Designing a minibinder against ribosomal protein uL24

The target is bacterial large ribosomal subunit protein uL24: MKIKKGDTVHILSGKDRGKQGRVIEARPKDKRVVVENLNMIKRHTRPRPMSSPSRMGQQQLQPGGVIEKAAPIQLSNVMLVCPVCNRPTRVGIEVRDVKSGESSRRVRVCKRDDCREAIDK

The starting design is a helical minibinder of 79 residues: GLEEVLEKFKSKDAFLDFFIDFALEKLPEKDRYDAILSALNELDPEEDDEFDPEEALAFFKENVEDYIDDFIEFFEERQ

This is the structural model for those sequences.
């Protein structure tokens, strides 16, 4: 999966299109990401039984509430924002040696010809 | 014309990167992101592919025909 936790992404569709945000969770199995403060939904929590009954023997409930959380966004609807050129970019994979005589490693890079800088640090 | 401009791109990657910049800079918001999504879905294979100017020409006529002259101008300004 070419987008990882900590990346900045640009949203291409839906109510948040044109906005950018940081990935807080990557879900490679579903091909989705959770982006901080984007695609916010309200979730109603259910009342829950309290651990001790009241003095009258009645079951007491903890009250429910409303929480907001960032729902997952499909990968096809985001682009990575390159940390070097600060533009939405497609991500390539490049094999680089760390130094002479060591095994090579795979590095994500900006595919733009005028950048091609490493995205992974 | 558009055909001549499209033949000057060396790869599908080069065309896609240029088109995305064009869409972000020149297209109105109402069409901008739909154009980018269409280009990514139709022209960006998961594997490297040779650039076919006729495929790109068909893409323009189907998705962004109203902006062909703007694209040509955008390309020429950056030569």
């Amino acid at each position: 999966m070419k987008i990882k936790k900590g990346d900045t992404v640009h949203i291409l569709s839906g109510k948040d299109r044109g906005k950018q945000g940081r990935v807080i969770e990557a879900r490679p199995k579903d091909k989705r990401v959770v982006v901080e403060n984007l695609n916010m939904i309200k979730r109603h929590t259910r009342p829950r039984p309290m651990s001790s009954p009241s003095r009258m023997g009645q079951q007491q409930l903890q009250p429910g509430g409303v929480i907001e959380k960032a729902a997952p966004i499909q990968l096809s609807n985001v682009m990575l924002v390159c940390p070097v050129c600060n533009r939405p970019t497609r991500v390539g994979i490049e094999v680089r040696d760390v130094k002479s005589g060591e095994s090579s490693r795979r590095v994500r890079v900006c595919k733009r010809d005028d950048c091609r800088e490493a995205i992974d640090k | 014309g558009l055909e001549e401009v499209l033949e000057k791109f060396k790869s599908k990657d080069a065309f896609l990167d240029f088109f995305i910049d064009f869409a972000l800079e020149k297209l109105p918001e109402k069409d901008r992101y739909d154009a980018i999504l269409s280009a990514l879905n139709e022209l960006d294979p998961e594997e490297d592919d040779e650039f076919d100017p006729e495929e790109a020409l068909a893409f323009f006529k189907e998705n962004v025909e109203d902006y062909i002259d703007d694209f040509i101008e955008f390309f020429e300004e950056r030569q």

The target site combines strand residues His10, Ile11, Gly18 and Met79 with loops that carry Leu12, Arg17, Pro88, Thr89 and the positively charged Arg87, Arg90, Lys111 and Arg112. The binder's second helix lies against Met79 and this charged cluster, while its third helix covers the area around Leu12. All structures here are predictions, and every verdict on binding is computed from their interfaces rather than measured. Each variant is compared with the current lead, initially the starting design.

1. What happens with L37F/A39I/A58E/V64P, in the third and fourth helices? Computed binding goes down sharply. Of these binder residues, only Leu37 has a steady contact beforehand, against target Leu12, and the variant cannot be docked reliably. Proline may disrupt the fourth helix, but no single swap can be blamed.

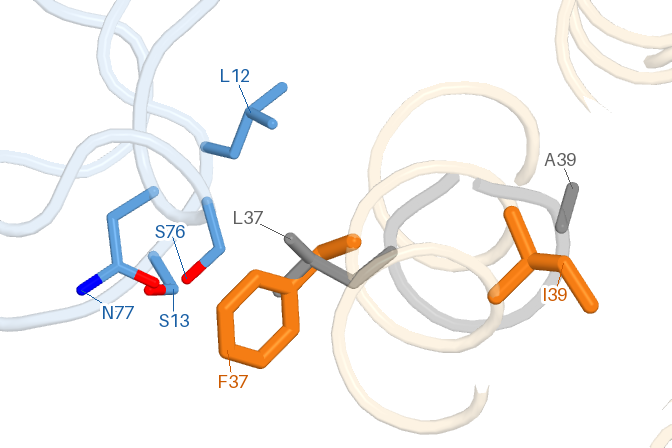
L37F and A39I are shown near target Leu12, Ser13, Ser76 and Asn77, with old side chains gray, new ones orange and target residues blue. The close-ups each come from a single predicted structure, whose polar contacts are dashed; the text follows the consensus of the predictions, so the two can differ.

2. How does the loop swap D48L fare? It is predicted to weaken binding. Binder Asp48 has no steady contact to lose, yet the variant's placement becomes uncertain. The contacts offer no explanation, though a negative charge may be useful near so positive a site.

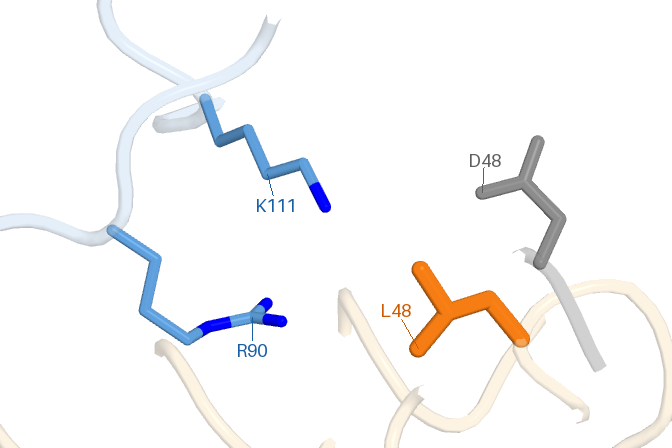
D48L is shown with target Arg90 and Lys111.

3. What does D17L do in the second helix? The variant is predicted to bind more tightly and becomes the current lead. Binder Asp17 forms a salt bridge with target Arg90 and touches Arg112, whereas leucine nestles against Thr89, Arg90, Lys111 and Arg112. Arginine and lysine have long hydrocarbon stems, and covering them probably outweighs the lost bridge. Elsewhere, binder Asp13 gains packing on Lys111 but loses its backbone hydrogen bond to Arg90, while binder Leu24 and Leu40 slip off Pro88 and Arg90, respectively.

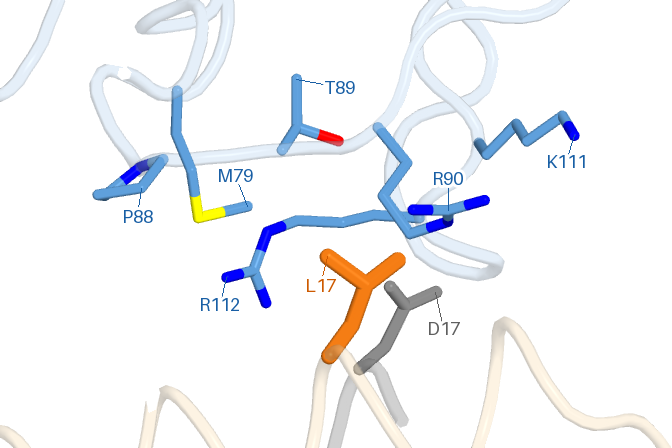
D17L is shown among target Thr89, Arg90, Lys111 and Arg112.

4. Does K10L, in a loop, make a difference? Computed binding stays about level, so the swap is not kept. Neither side chain holds a steady contact with the target, and binder Leu24 returning to target Pro88 brings no evident benefit.

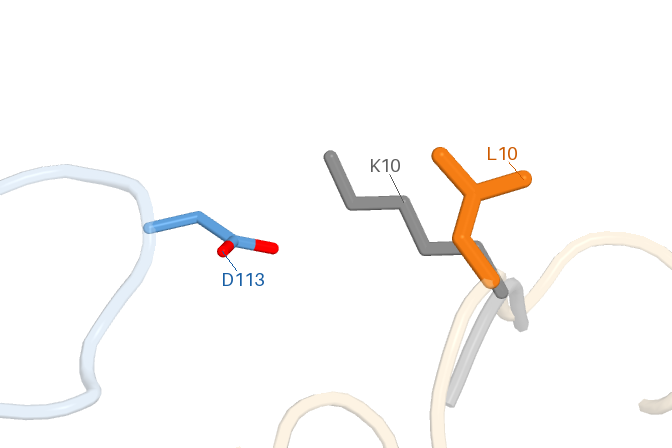
K10L is shown with target Asp113.

5. What comes of D34Y in the third helix? The variant is predicted to bind far worse. Binder Asp34 only grazes target Arg17, and with tyrosine no dependable binding arrangement emerges. Lost charge attraction or added bulk could be responsible, but so faint a contact settles little.

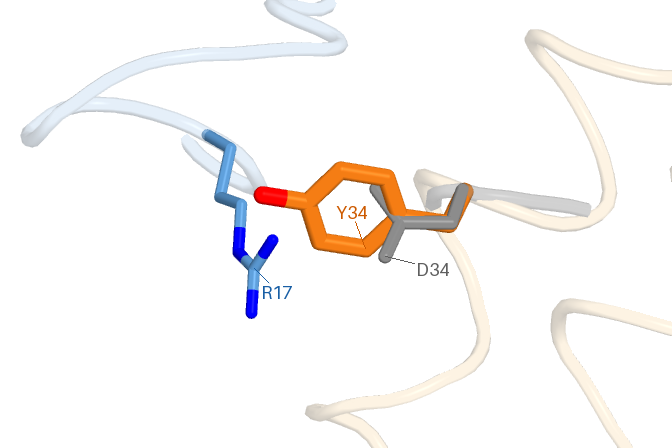
D34Y is shown near target Arg17, with the variant laid onto the earlier design's pose.

6. How does L16F/L37H/L43F/P45A compare? The modelled interface improves, and this variant takes over as the current lead. Binder Phe16 keeps leucine's contact with target Arg90 and also reaches Met79, a good partner for an aromatic ring. Binder His37 still rests on target Leu12 and adds a hydrogen bond to its backbone.

In the binder's loop, Phe43 makes a backbone hydrogen bond to Arg90 where leucine had no steady contact, and Ala45 merely brushes the arginine that proline lay against. Binder Leu24 regains Pro88, while Asp13 loses its packing on Lys111. Any of the swaps could contribute to the gain.

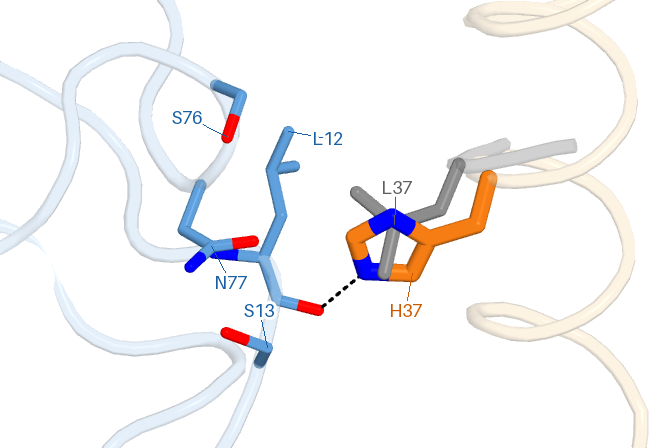
L37H is shown with target Leu12, Ser13, Ser76 and Asn77.

7. What about E47D, in that same loop? Predicted binding is essentially unchanged, and the current lead stands. The swap shortens the side chain but preserves its charge, and neither version engages the target steadily.

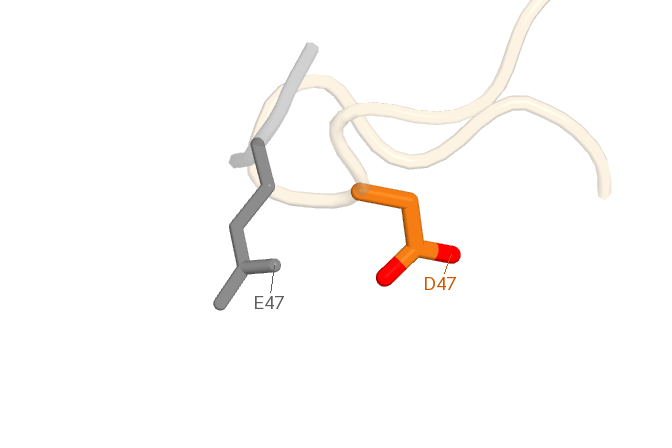
E47D is shown, with no target residue close enough to draw.

8. What is the effect of L24I in the second helix? The variant is predicted to bind more weakly. Both leucine and isoleucine lie against target Pro88, so the contacts do not account for the drop. Isoleucine branches closer to the backbone, which may subtly alter the fit.

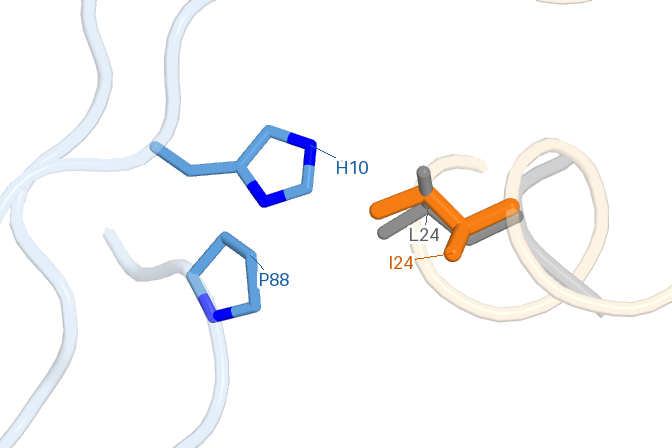
L24I is shown with target His10 and Pro88.

9. Where does L2I/F16L/L17N/I36L take the design? Computed binding goes down. Binder Leu16 keeps target Arg90 but gives up Met79, and Asn17 trades packing on Thr89, Lys111 and Arg112 for a hydrogen bond to the Lys111 backbone. Binder position 2 still has no steady contact, and position 36 stays on Leu12.

Elsewhere in the binder, His37 moves from target Leu12 to Asn77, Phe43 loses its hydrogen bond to Arg90, and Ile20 picks up contact with that arginine. Reduced nonpolar coverage is a plausible cause, though the swaps cannot be separated.

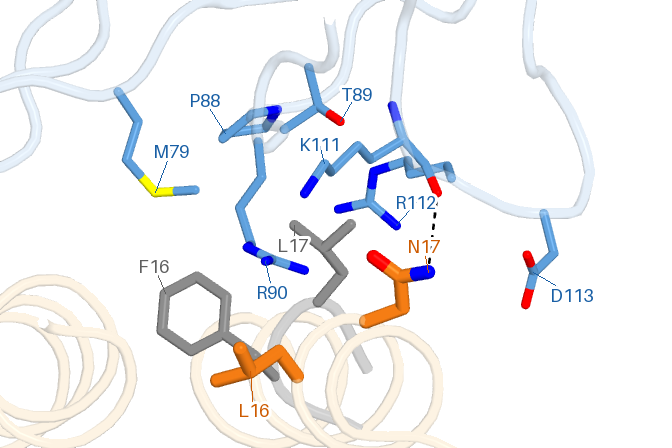
L17N and F16L are shown near target Met79, Thr89, Arg90, Lys111 and Arg112.

10. What if L17D restores the original aspartate? The modelled interface deteriorates severely. Binder Leu17 sits against target Thr89, Lys111 and Arg112, and without it the complex cannot be modelled with confidence. This suggests that nonpolar packing matters more here than complementary charge.

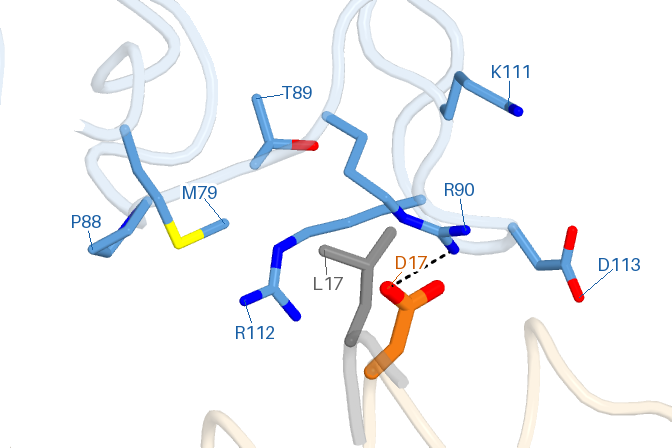
L17D is shown among target Thr89, Arg90, Lys111 and Arg112.

11. Does E42A, in the third helix, change anything? It is predicted to strengthen binding and is carried into the current lead. Neither glutamate nor alanine contacts the target steadily, so the contacts leave the gain unexplained. Alanine favors helices and might steady the binder itself.

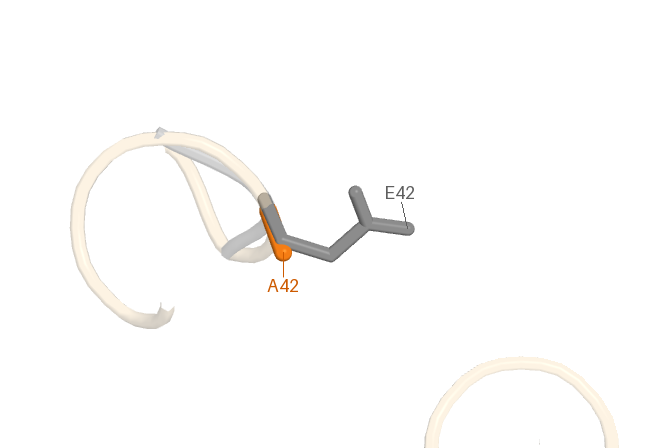
E42A is shown, with no target residue near enough to appear.

12. How does the second helix respond to D21M? The variant is predicted to bind much more weakly. Binder Asp21 forms salt bridges with target Arg87 and Arg112, which neutral methionine cannot make, and no convincing pose remains. Unlike position 17, this position appears to need its charge.

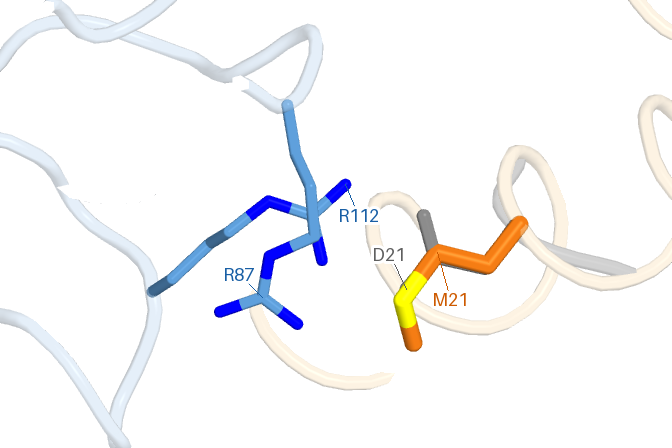
D21M is shown with target Arg87 and Arg112, with the variant superimposed on the earlier design's pose.

13. What does L24I do now that the binder carries Ala42? Computed binding holds about steady, and leucine stays. Leucine rests on target Pro88, while isoleucine only skims Pro88 and His10. Given the earlier drop, isoleucine seems to offer no advantage, but its cost is inconsistent.

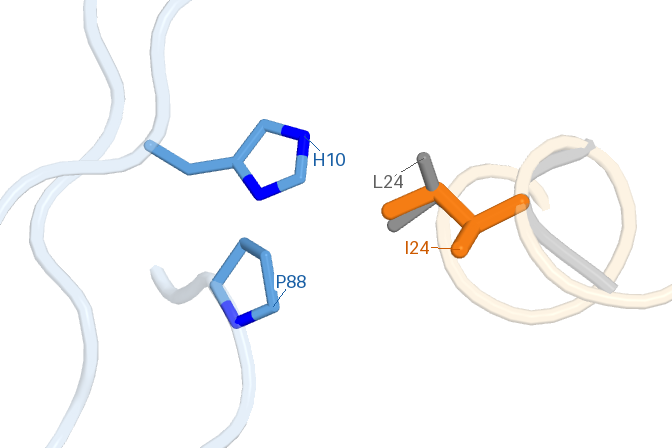
L24I is shown beside target His10 and Pro88.

14. And the loop swap L27I? The variant is predicted to bind about as well as the current lead and is set aside. These similar nonpolar side chains both lack steady target contacts.

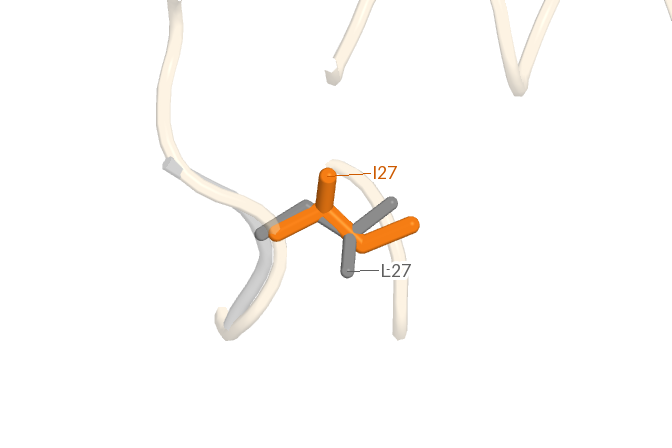
L27I is shown, with no target residue within drawing range.

15. What follows from D13G/F16R/Y33F/H37S, spread over the second and third helices? Computed binding goes down steeply, and the binder has no reliable placement. Glycine cannot reproduce binder Asp13's salt bridges to target Arg90 and Lys111, and arginine brings positive charge to where binder Phe16 meets Met79 and Arg90. Phenylalanine lacks the hydroxyl that links binder Tyr33 to target His10, and serine is much smaller than the histidine lying on Leu12. Each is a plausible liability, but their shares are unknown.

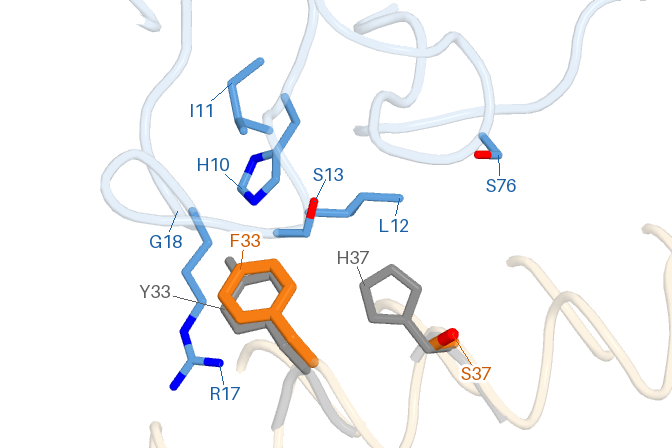
Y33F and H37S are shown near target His10, Leu12, Arg17 and Gly18, with the variant placed on the earlier design's pose.

16. What does Y33F do alone? It is predicted to weaken binding. The binder's ring still lies against target Leu12, Arg17 and Gly18, but the hydrogen bond to His10 disappears. Since only a hydroxyl is removed, that bond probably accounts for the difference.

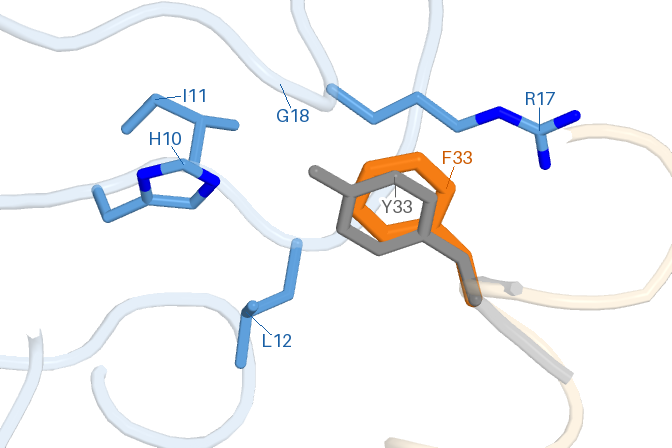
Y33F is shown with target His10, Leu12, Arg17 and Gly18.

17. How does L17D fare with Ala42 in place? The variant is predicted to bind far worse, as before. Replacing the leucine that covers target Thr89, Lys111 and Arg112 again leaves the pose unresolved, reinforcing the case for a nonpolar side chain.

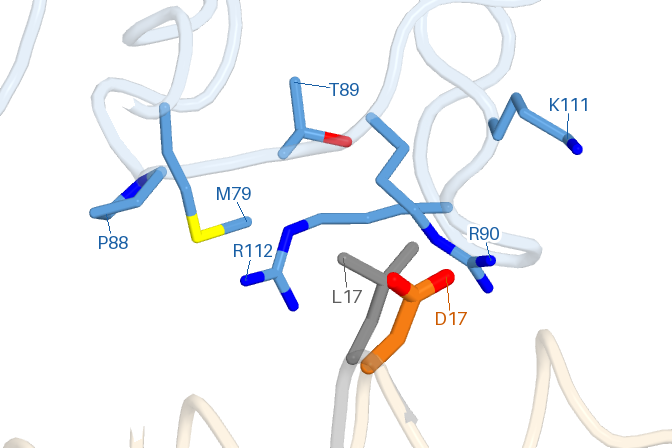
L17D is shown near target Thr89, Arg90, Lys111 and Arg112.

18. What happens with Y33W? The modelled interface deteriorates greatly. Tryptophan keeps tyrosine's contacts with target Leu12, Arg17 and Gly18 but makes no hydrogen bond to His10. Phenylalanine lacks that bond too and suffers less, so the larger ring may also fit poorly.

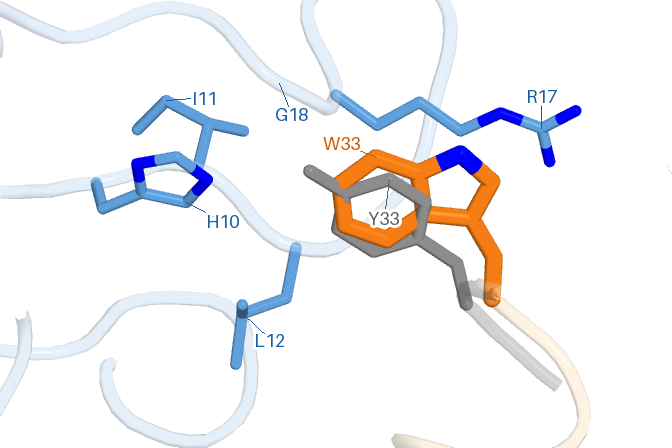
Y33W is shown against target His10, Leu12, Arg17 and Gly18.

The best design carries L16F/D17L/L37H/E42A/L43F/P45A and is predicted to bind far better than the starting design, with a confidently modelled interface: GLEEVLEKFKSKDAFFLFFIDFALEKLPEKDRYDAIHSALNAFDAEEDDEFDPEEALAFFKENVEDYIDDFIEFFEERQ

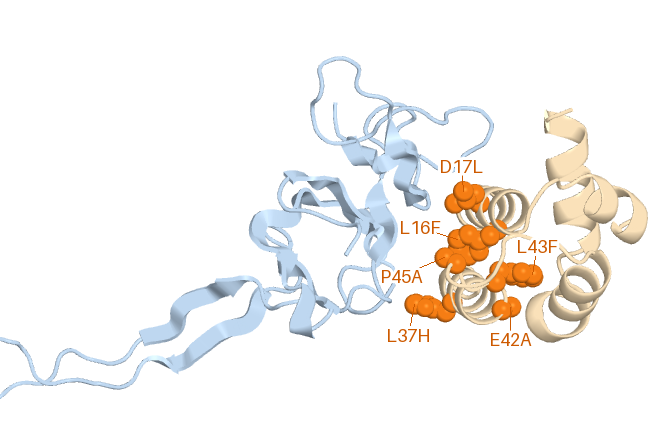
The whole final complex is shown with the target pale blue, the binder pale orange and side chains that differ from the start as orange spheres.

The predictions favor a binder that meets this target's positive cluster with both charge and nonpolar packing. On the second helix, they favor aspartate at position 21, facing target Arg87 and Arg112, but leucine at position 17, against Thr89, Lys111 and Arg112. Binder Asp13 adds salt bridges to Arg90 and Lys111, and Phe16 and Ile20 cover Met79, although none of these is tested alone. Binder Leu24 suits target Pro88 at least as well as isoleucine does.

On the third helix, the predictions favor tyrosine at position 33, whose ring lies on target Leu12, Arg17 and Gly18 while its hydroxyl reaches His10. Binder Ile36 and His37 also cover Leu12, and Phe43 in the following loop makes a backbone hydrogen bond to Arg90, though the support for His37 and Phe43 comes from a combined variant. Alanine is preferred at position 42, without steady target contact.

The predictions argue against aspartate at binder position 17, methionine at 21, and phenylalanine or especially tryptophan at 33. They also disfavor tyrosine in place of Asp34 and leucine in place of Asp48, even though those aspartates make little or no direct contact with the target.